The starting design is a 76-residue minibinder whose two helices, joined by a loop, lie against a GmrSD restriction endonucleases N-terminal domain-containing protein from Pseudomonadota. All structures here are models, and every effect on binding is computed rather than measured.

Target sequence: MPIPPPLLKGTLHDYQIGHLVDIPPPGPAVPAERRLLNLTLPPWQRPEVWTQAQKRRFVEGIFLGLGCGQYVVNGSDWEPDGQPKPMSAWLLDGQQRISALRDFLAGDLVVFDDVCFPSMPAADQLRFKRRPFQCFELDYTIDENALMELYDRLNFSGTPHTAEQRVLPSPSIQKEARHD

Starting design: MTLEELEAEAQRLYREYKEFDRALNDFFDRVIASEGKEGDSPKLQAANEGDEEFHRLQDRYLAAFLRYKRAKHAAQ

Here is the predicted structure of the unmutated complex.
Amino acid sequence: MPIPPPLLKGTLHDYQIGHLVDIPPPGPAVPAERRLLNLTLPPWQRPEVWTQAQKRRFVEGIFLGLGCGQYVVNGSDWEPDGQPKPMSAWLLDGQQRISALRDFLAGDLVVFDDVCFPSMPAADQLRFKRRPFQCFELDYTIDENALMELYDRLNFSGTPHTAEQRVLPSPSIQKEARHD
Amino acid sequence: MTLEELEAEAQRLYREYKEFDRALNDFFDRVIASEGKEGDSPKLQAANEGDEEFHRLQDRYLAAFLRYKRAKHAAQ
Repeated sequence: MPIPPPLLKGTLHDYQIGHLVDIPPPGPAVPAERRLLNLTLPPWQRPEVWTQAQKRRFVEGIFLGLGCGQYVVNGSDWEPDGQPKPMSAWLLDGQQRISALRDFLAGDLVVFDDVCFPSMPAADQLRFKRRPFQCFELDYTIDENALMELYDRLNFSGTPHTAEQRVLPSPSIQKEARHD
Repeated sequence: MTLEELEAEAQRLYREYKEFDRALNDFFDRVIASEGKEGDSPKLQAANEGDEEFHRLQDRYLAAFLRYKRAKHAAQ
């Protein structure tokens, strides 16, 4: 039986946190509930589930040098008239971390008991926004089922799905890339 | 431009903005850290101007990368 090709075909970009807020959304206009900073949430994306304490712990970790990790998006493409194609910049992994960043940058999350981003000195704000947050951008696709399968495999933390939720085989927790 | 030339241009621009980013981070580490509490110092102004140049360089790379990706897709 042949090994399937890898699901992650694309480019790893060395972006910074500030890229999420300083670059306009590359995808189509969407309702506010599907916007997360400059990214688009797929209609089947899971709800935001982190508590305030989990969000604080993540942002505090960035200050402590633990990094953001990376996030995964579908690529972007455009029609000849310049309109973005469907599913451009759909967020596939990193929703909870990016939601924590959204809240912190907006001043809705306080870390280390009293640090609020808008109240930080301007130098500290700039330094924070320049911290790495790598983006793996898939080659653009309109294959929504492939995006859903990839999303499911990337989101492996937490409790097992119920029998009703297991339409596909449950993915194992894995951090290693797929082969060929 | 050929596909190879488009790829080489994107790679050149990638190296340029990454090299600038490294120099800018070194500037932050040596200079801004000693004055990190002042909001409008001349050194903070220089850091902001450097960050704006970084974004211009990054934008040039992203545009070249997009041209390469579109040409590569069209050749398939």

On the binder's first helix, Asp21, Leu24 and Asn25 gather around target Arg130, while Phe28 rests on target Leu126. The second helix meets both target residues through Asp51, then runs past target Tyr15 and His13 to form salt bridges with target Asp139 and Asp77. Each candidate alters the binder of the working design, the best version so far.

What does p.Phe28Ile do on the first helix?

Prediction: Binding is much stronger in the model, and this becomes the working design. Ile28 keeps the contact with target Leu126, and binder Ile32 now settles against target Ala123. The smaller side chain may let the helices fit together more closely.

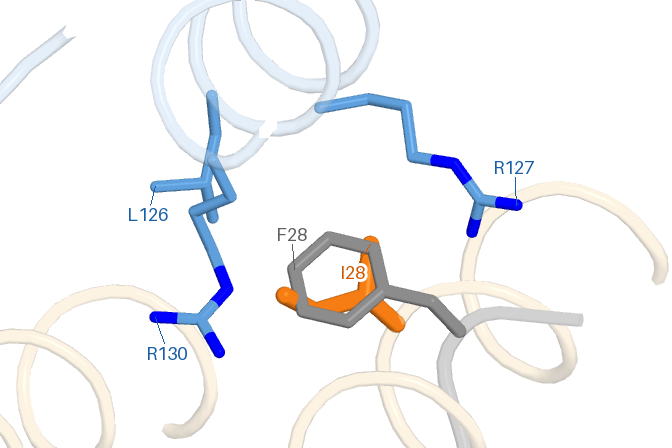
Position 28 in p.Phe28Ile, with the old side chain gray, the new one orange, and target Leu126, Arg127 and Arg130 blue. The close-ups each come from a single predicted structure, whose polar contacts are dashed; a bond that most other predictions lack is treated as absent in the text.

How does p.Gly39Ala + p.Leu62Phe fare?

Prediction: The calculation favors the pair, and both changes carry forward. Loop position 39 has no lasting target contact before or after. On the second helix, Leu62 touches target Tyr15, whereas Phe62 also reaches Thr11 and His13. A hydrogen bond to target Asp14 passes from binder Tyr14 to Tyr17. Neither change can be credited alone.

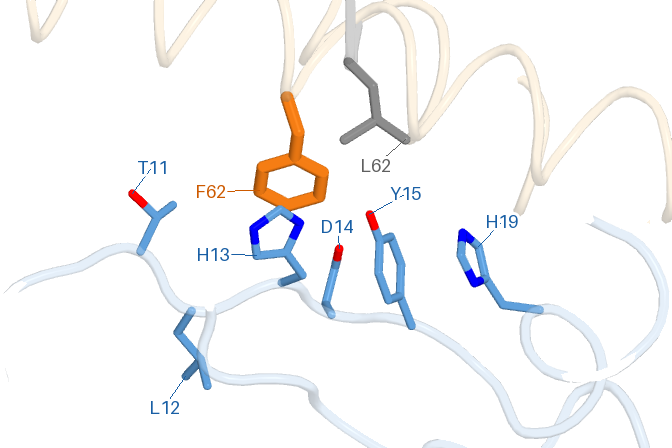
The p.Leu62Phe change beside target Thr11, His13, Asp14 and Tyr15.

What follows from p.His55Ile + p.Arg56Phe, midway along the second helix?

Prediction: This candidate is far less likely to bind, by the model. His55 nestles among target Gln16, Gly18, His19, Asp22 and Ile23, but isoleucine retains only Asp22 and Ile23. Position 56 loses its faint touch on Ile23. Histidine probably suits this partly polar patch better, though either change could contribute.

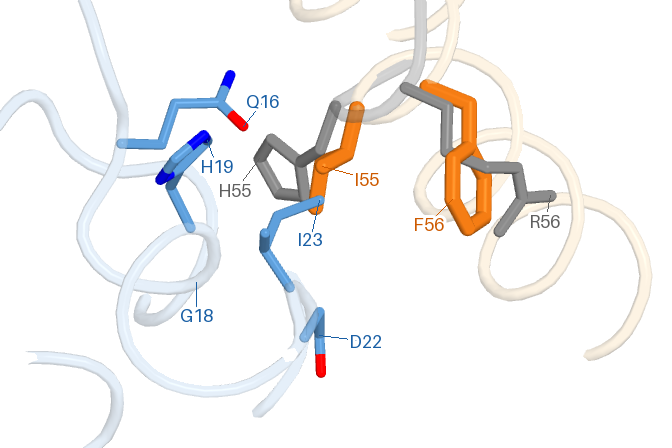
The p.His55Ile + p.Arg56Phe changes with target Gln16, Gly18, His19, Asp22 and Ile23.

What about p.Ala47Met + p.Asp51Arg, earlier on that helix?

Prediction: The pair is heavily disfavored by the calculation. Met47 lies against target Ala123 and Leu126, where alanine only grazes Leu126. However, position 51 loses its salt bridge to target Arg130, and the binder shifts. Placing a positive charge near that arginine plausibly outweighs the added packing.

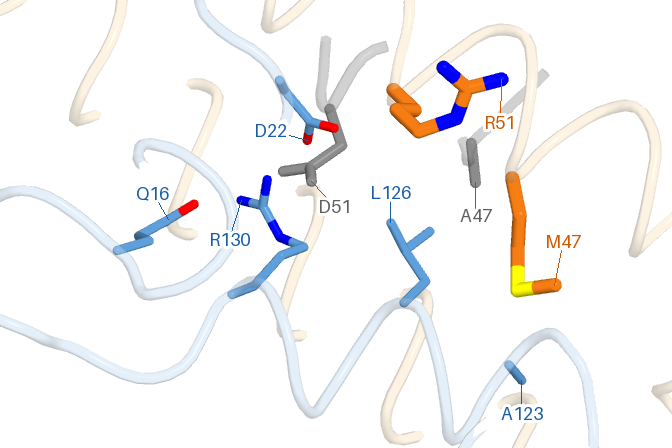
The p.Ala47Met + p.Asp51Arg changes near target Asp22, Ala123, Leu126 and Arg130.

How does position 62 respond to p.Phe62Val?

Prediction: Computed binding is stronger, and Val62 joins the working design. Valine keeps target His13 and Tyr15 but gives up Thr11, while binder Asp59 loses a hydrogen bond to Tyr15. These contacts do not explain the gain, although the ring appears unnecessary.

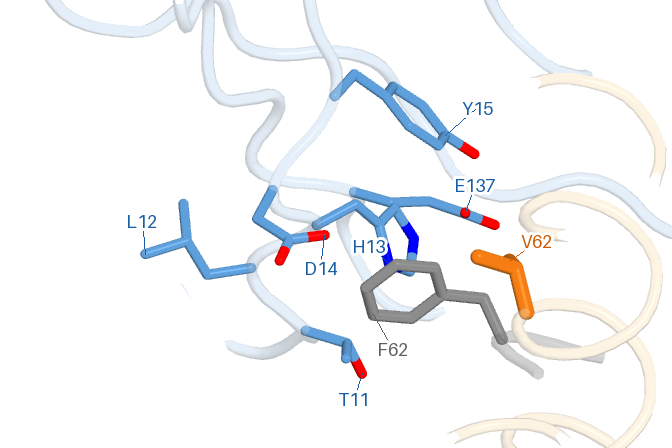
The p.Phe62Val change beside target Thr11, His13 and Tyr15.

What happens with p.Ile32Lys + p.Glu52Asp, one on each helix?

Prediction: Modelled binding is much weaker. Like isoleucine, Lys32 contacts target Ala123 and Arg127. It gains a salt bridge to target Asp124, but binder Lys37 loses its own, and the new charge sits near positive Arg127. Asp52 stays near negative target Asp22 without glutamate's packing. Repulsion and lost packing may both matter.

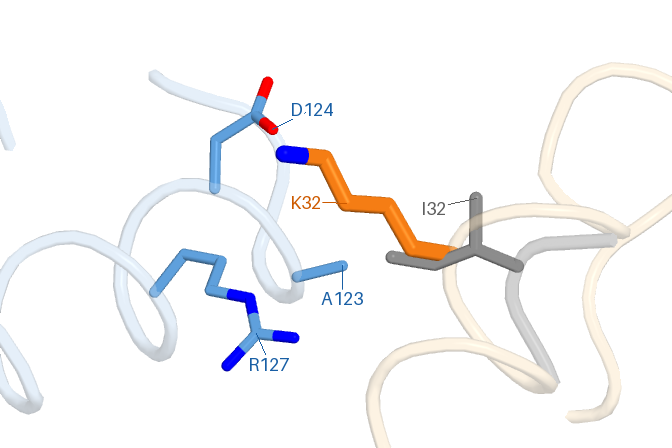
The p.Ile32Lys change with target Ala123, Asp124 and Arg127.

Where does p.Asp59Leu leave the design?

Prediction: Binding is about the same in the model, so Asp59 stays. On the second helix, leucine gives up aspartate's hydrogen bond to target His19 but still leans on that residue and also reaches target Ile23. Nonpolar contact may offset the lost polar one.

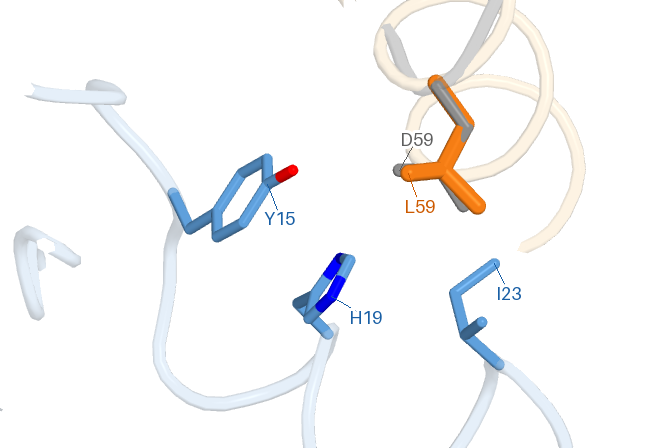
The p.Asp59Leu change near target Tyr15, His19 and Ile23.

And next door, what does p.Gln58Lys do?

Prediction: The calculation disfavors it. Both side chains touch target Tyr15, but glutamine hydrogen-bonds to the backbone of target Asp14, while lysine bonds to target His19. Binder His55 also parts from target Gln16. The backbone bond may be the more useful anchor.

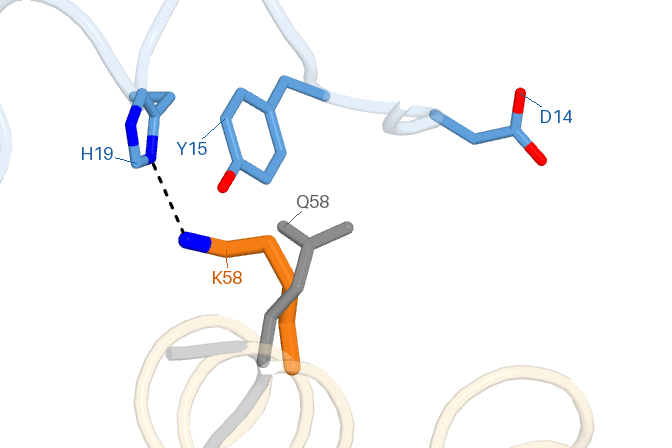
The p.Gln58Lys change beside target Asp14, Tyr15 and His19.

How does p.Asp29Lys + p.Leu44Tyr compare?

Prediction: By the model, binding is far less likely, and the candidate cannot be placed reliably. In the working design, Asp29 on the first helix pairs with target Arg127, and Leu44 on the second touches target Ala123. Charge reversal and crowding are both plausible causes, but there are no trustworthy new contacts to check.

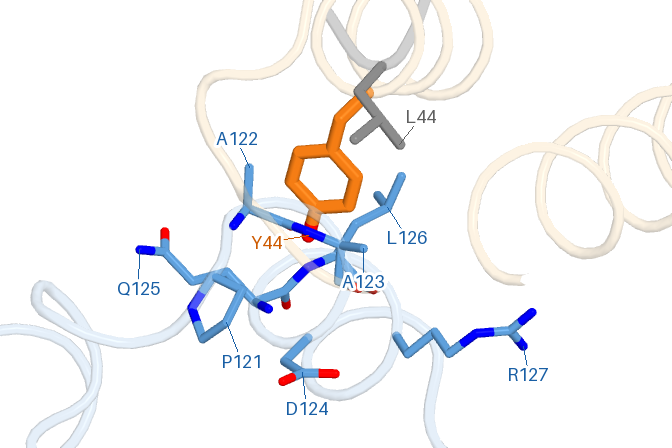
The p.Leu44Tyr change overlaid on the working design's pose, near target Ala122, Ala123 and Leu126.

What comes of p.Leu66Tyr, late in the second helix?

Prediction: Computed binding is much weaker. Leucine only brushes target Thr11 and Glu137, whereas tyrosine presses against target Ser76, Trp78 and Glu137 and hydrogen-bonds to the last. Farther away, binder Glu52 leaves target Asp22 and binder His55 leaves target Gln16, though other contacts form. The cause is unclear, but the larger ring may disturb the helix's seating.

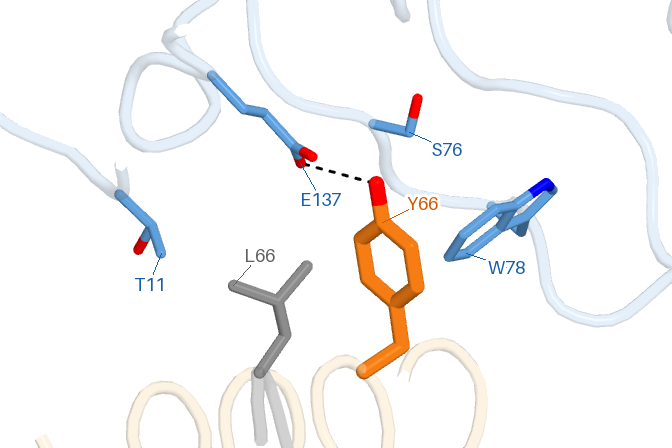
The p.Leu66Tyr change with target Thr11, Ser76, Trp78 and Glu137.

What is the effect of p.Asp21Glu on the first helix?

Prediction: This change is strongly disfavored by the calculation. Asp21 forms a salt bridge with target Arg130, but Glu21 finds no stable partner. The binder moves, and its Arg70 loses the bridge to target Asp77. Since the charge is unchanged, side-chain length seems to matter.

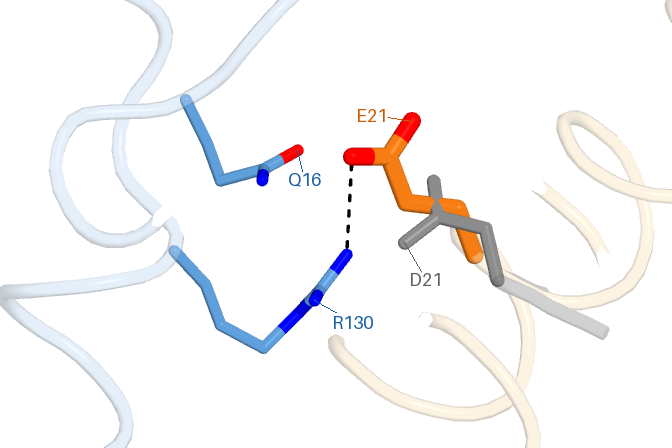
The p.Asp21Glu change beside target Gln16 and Arg130.

One turn along, how does p.Asn25Asp fare?

Prediction: Modelled binding is essentially unchanged, and Asn25 remains. The hydrogen bond to target Arg130 becomes a salt bridge, while binder Arg70 loses its bridge to target Asp77. These similarly shaped side chains both appear to suit Arg130.

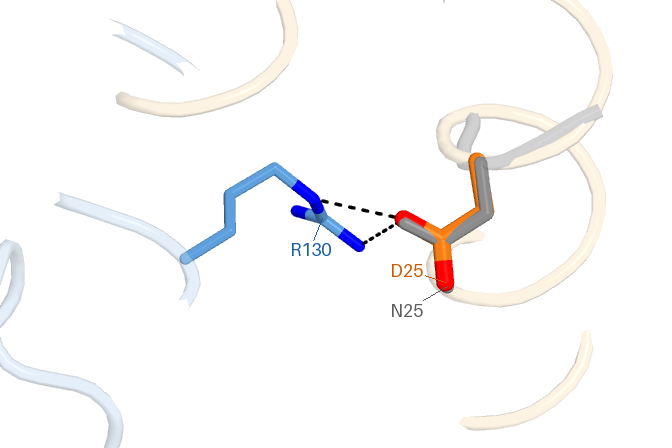
The p.Asn25Asp change next to target Arg130.

What does p.Leu24Asn + p.Glu38Phe bring?

Prediction: The model finds this candidate much less likely to bind and gives no dependable arrangement for it. In the working design, Leu24 lies against target Arg130, while loop residue Glu38 has no regular partner on the target. Losing nonpolar support for the arginine could be costly, but the loop change cannot be ruled out.

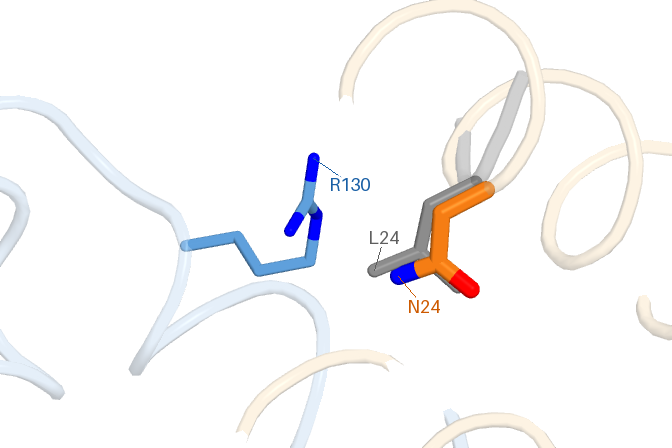
The p.Leu24Asn change overlaid on the working design's pose, beside target Arg130.

How does the second helix take p.Phe65Leu?

Prediction: The calculation has no clear preference, so Phe65 stays. Leucine only skims target Thr11, where phenylalanine rests, and binder Lys69 loses its bonds to target Gly10 and Asp139. New contacts from binder Leu44 and Asn48 to target Ala122 and Leu126, respectively, may compensate.

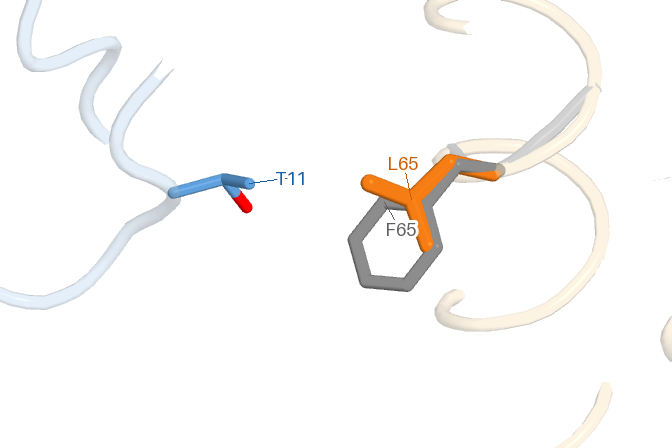
The p.Phe65Leu change next to target Thr11.

What happens with p.Asp29Tyr?

Prediction: Binding is expected to be much weaker. The salt bridge to target Arg127 disappears, tyrosine makes no consistent contact, and the binder shifts. This suggests that the negative charge matters here, which also fits the earlier candidate containing Lys29.

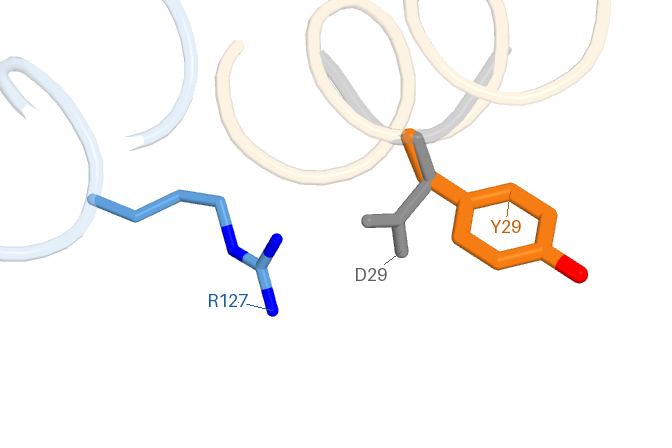
The p.Asp29Tyr change beside target Arg127.

How does position 21 respond to p.Asp21His?

Prediction: The candidate is far less likely to bind, by the model, and its placement is too uncertain to read contacts from. Histidine lacks the negative charge that Asp21 offers target Arg130. Together with the glutamate result, this suggests a need for a side chain both short and acidic.

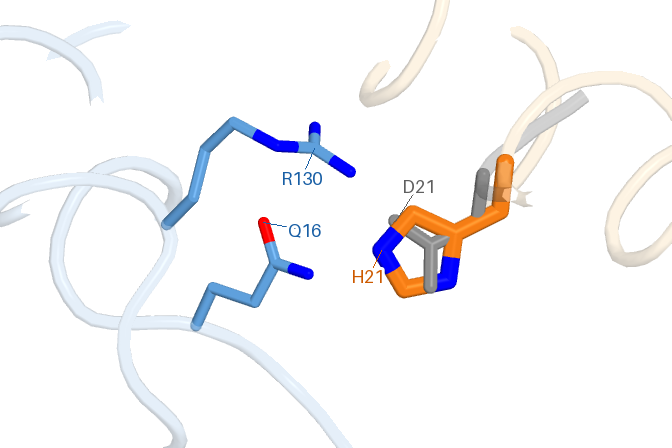
The p.Asp21His change overlaid on the working design's pose, near target Gln16 and Arg130.

The best design in this series differs from the start by p.Phe28Ile + p.Gly39Ala + p.Leu62Val. Its predicted binding is much stronger, and its interface is modelled with confidence.

Final design: MTLEELEAEAQRLYREYKEFDRALNDFIDRVIASEGKEADSPKLQAANEGDEEFHRLQDRYVAAFLRYKRAKHAAQ

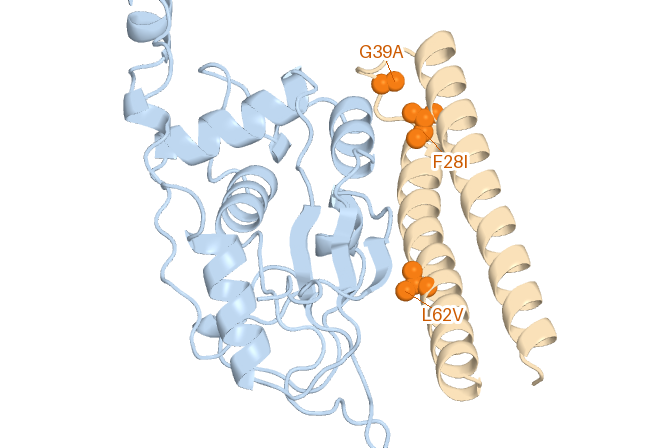
The final complex, with the target pale blue, the binder pale orange and side chains that differ from the start as orange spheres.

The predictions favor a binder that meets the target's arginines with short acids: Asp21 and Asp51 for target Arg130, and Asp29 for target Arg127. Around them sit nonpolar Leu24, Ile28, Ile32 and Leu44, with isoleucine much preferred to phenylalanine at 28. Along the second helix, the favored arrangement has His55 in the patch around target His19, Gln58 bonded to the target backbone, and compact Val62 against target His13 and Tyr15. Binder positions 25, 59 and 65 tolerate the alternatives tried, while the evidence for 24, 32, 44, 51 and 55 comes only from paired changes.

The calculations argue against positive charges beside the target's arginines, longer or bulkier residues at binder position 21, lysine at 58, and tyrosine at 29 or 66, even where a replacement adds contacts of its own.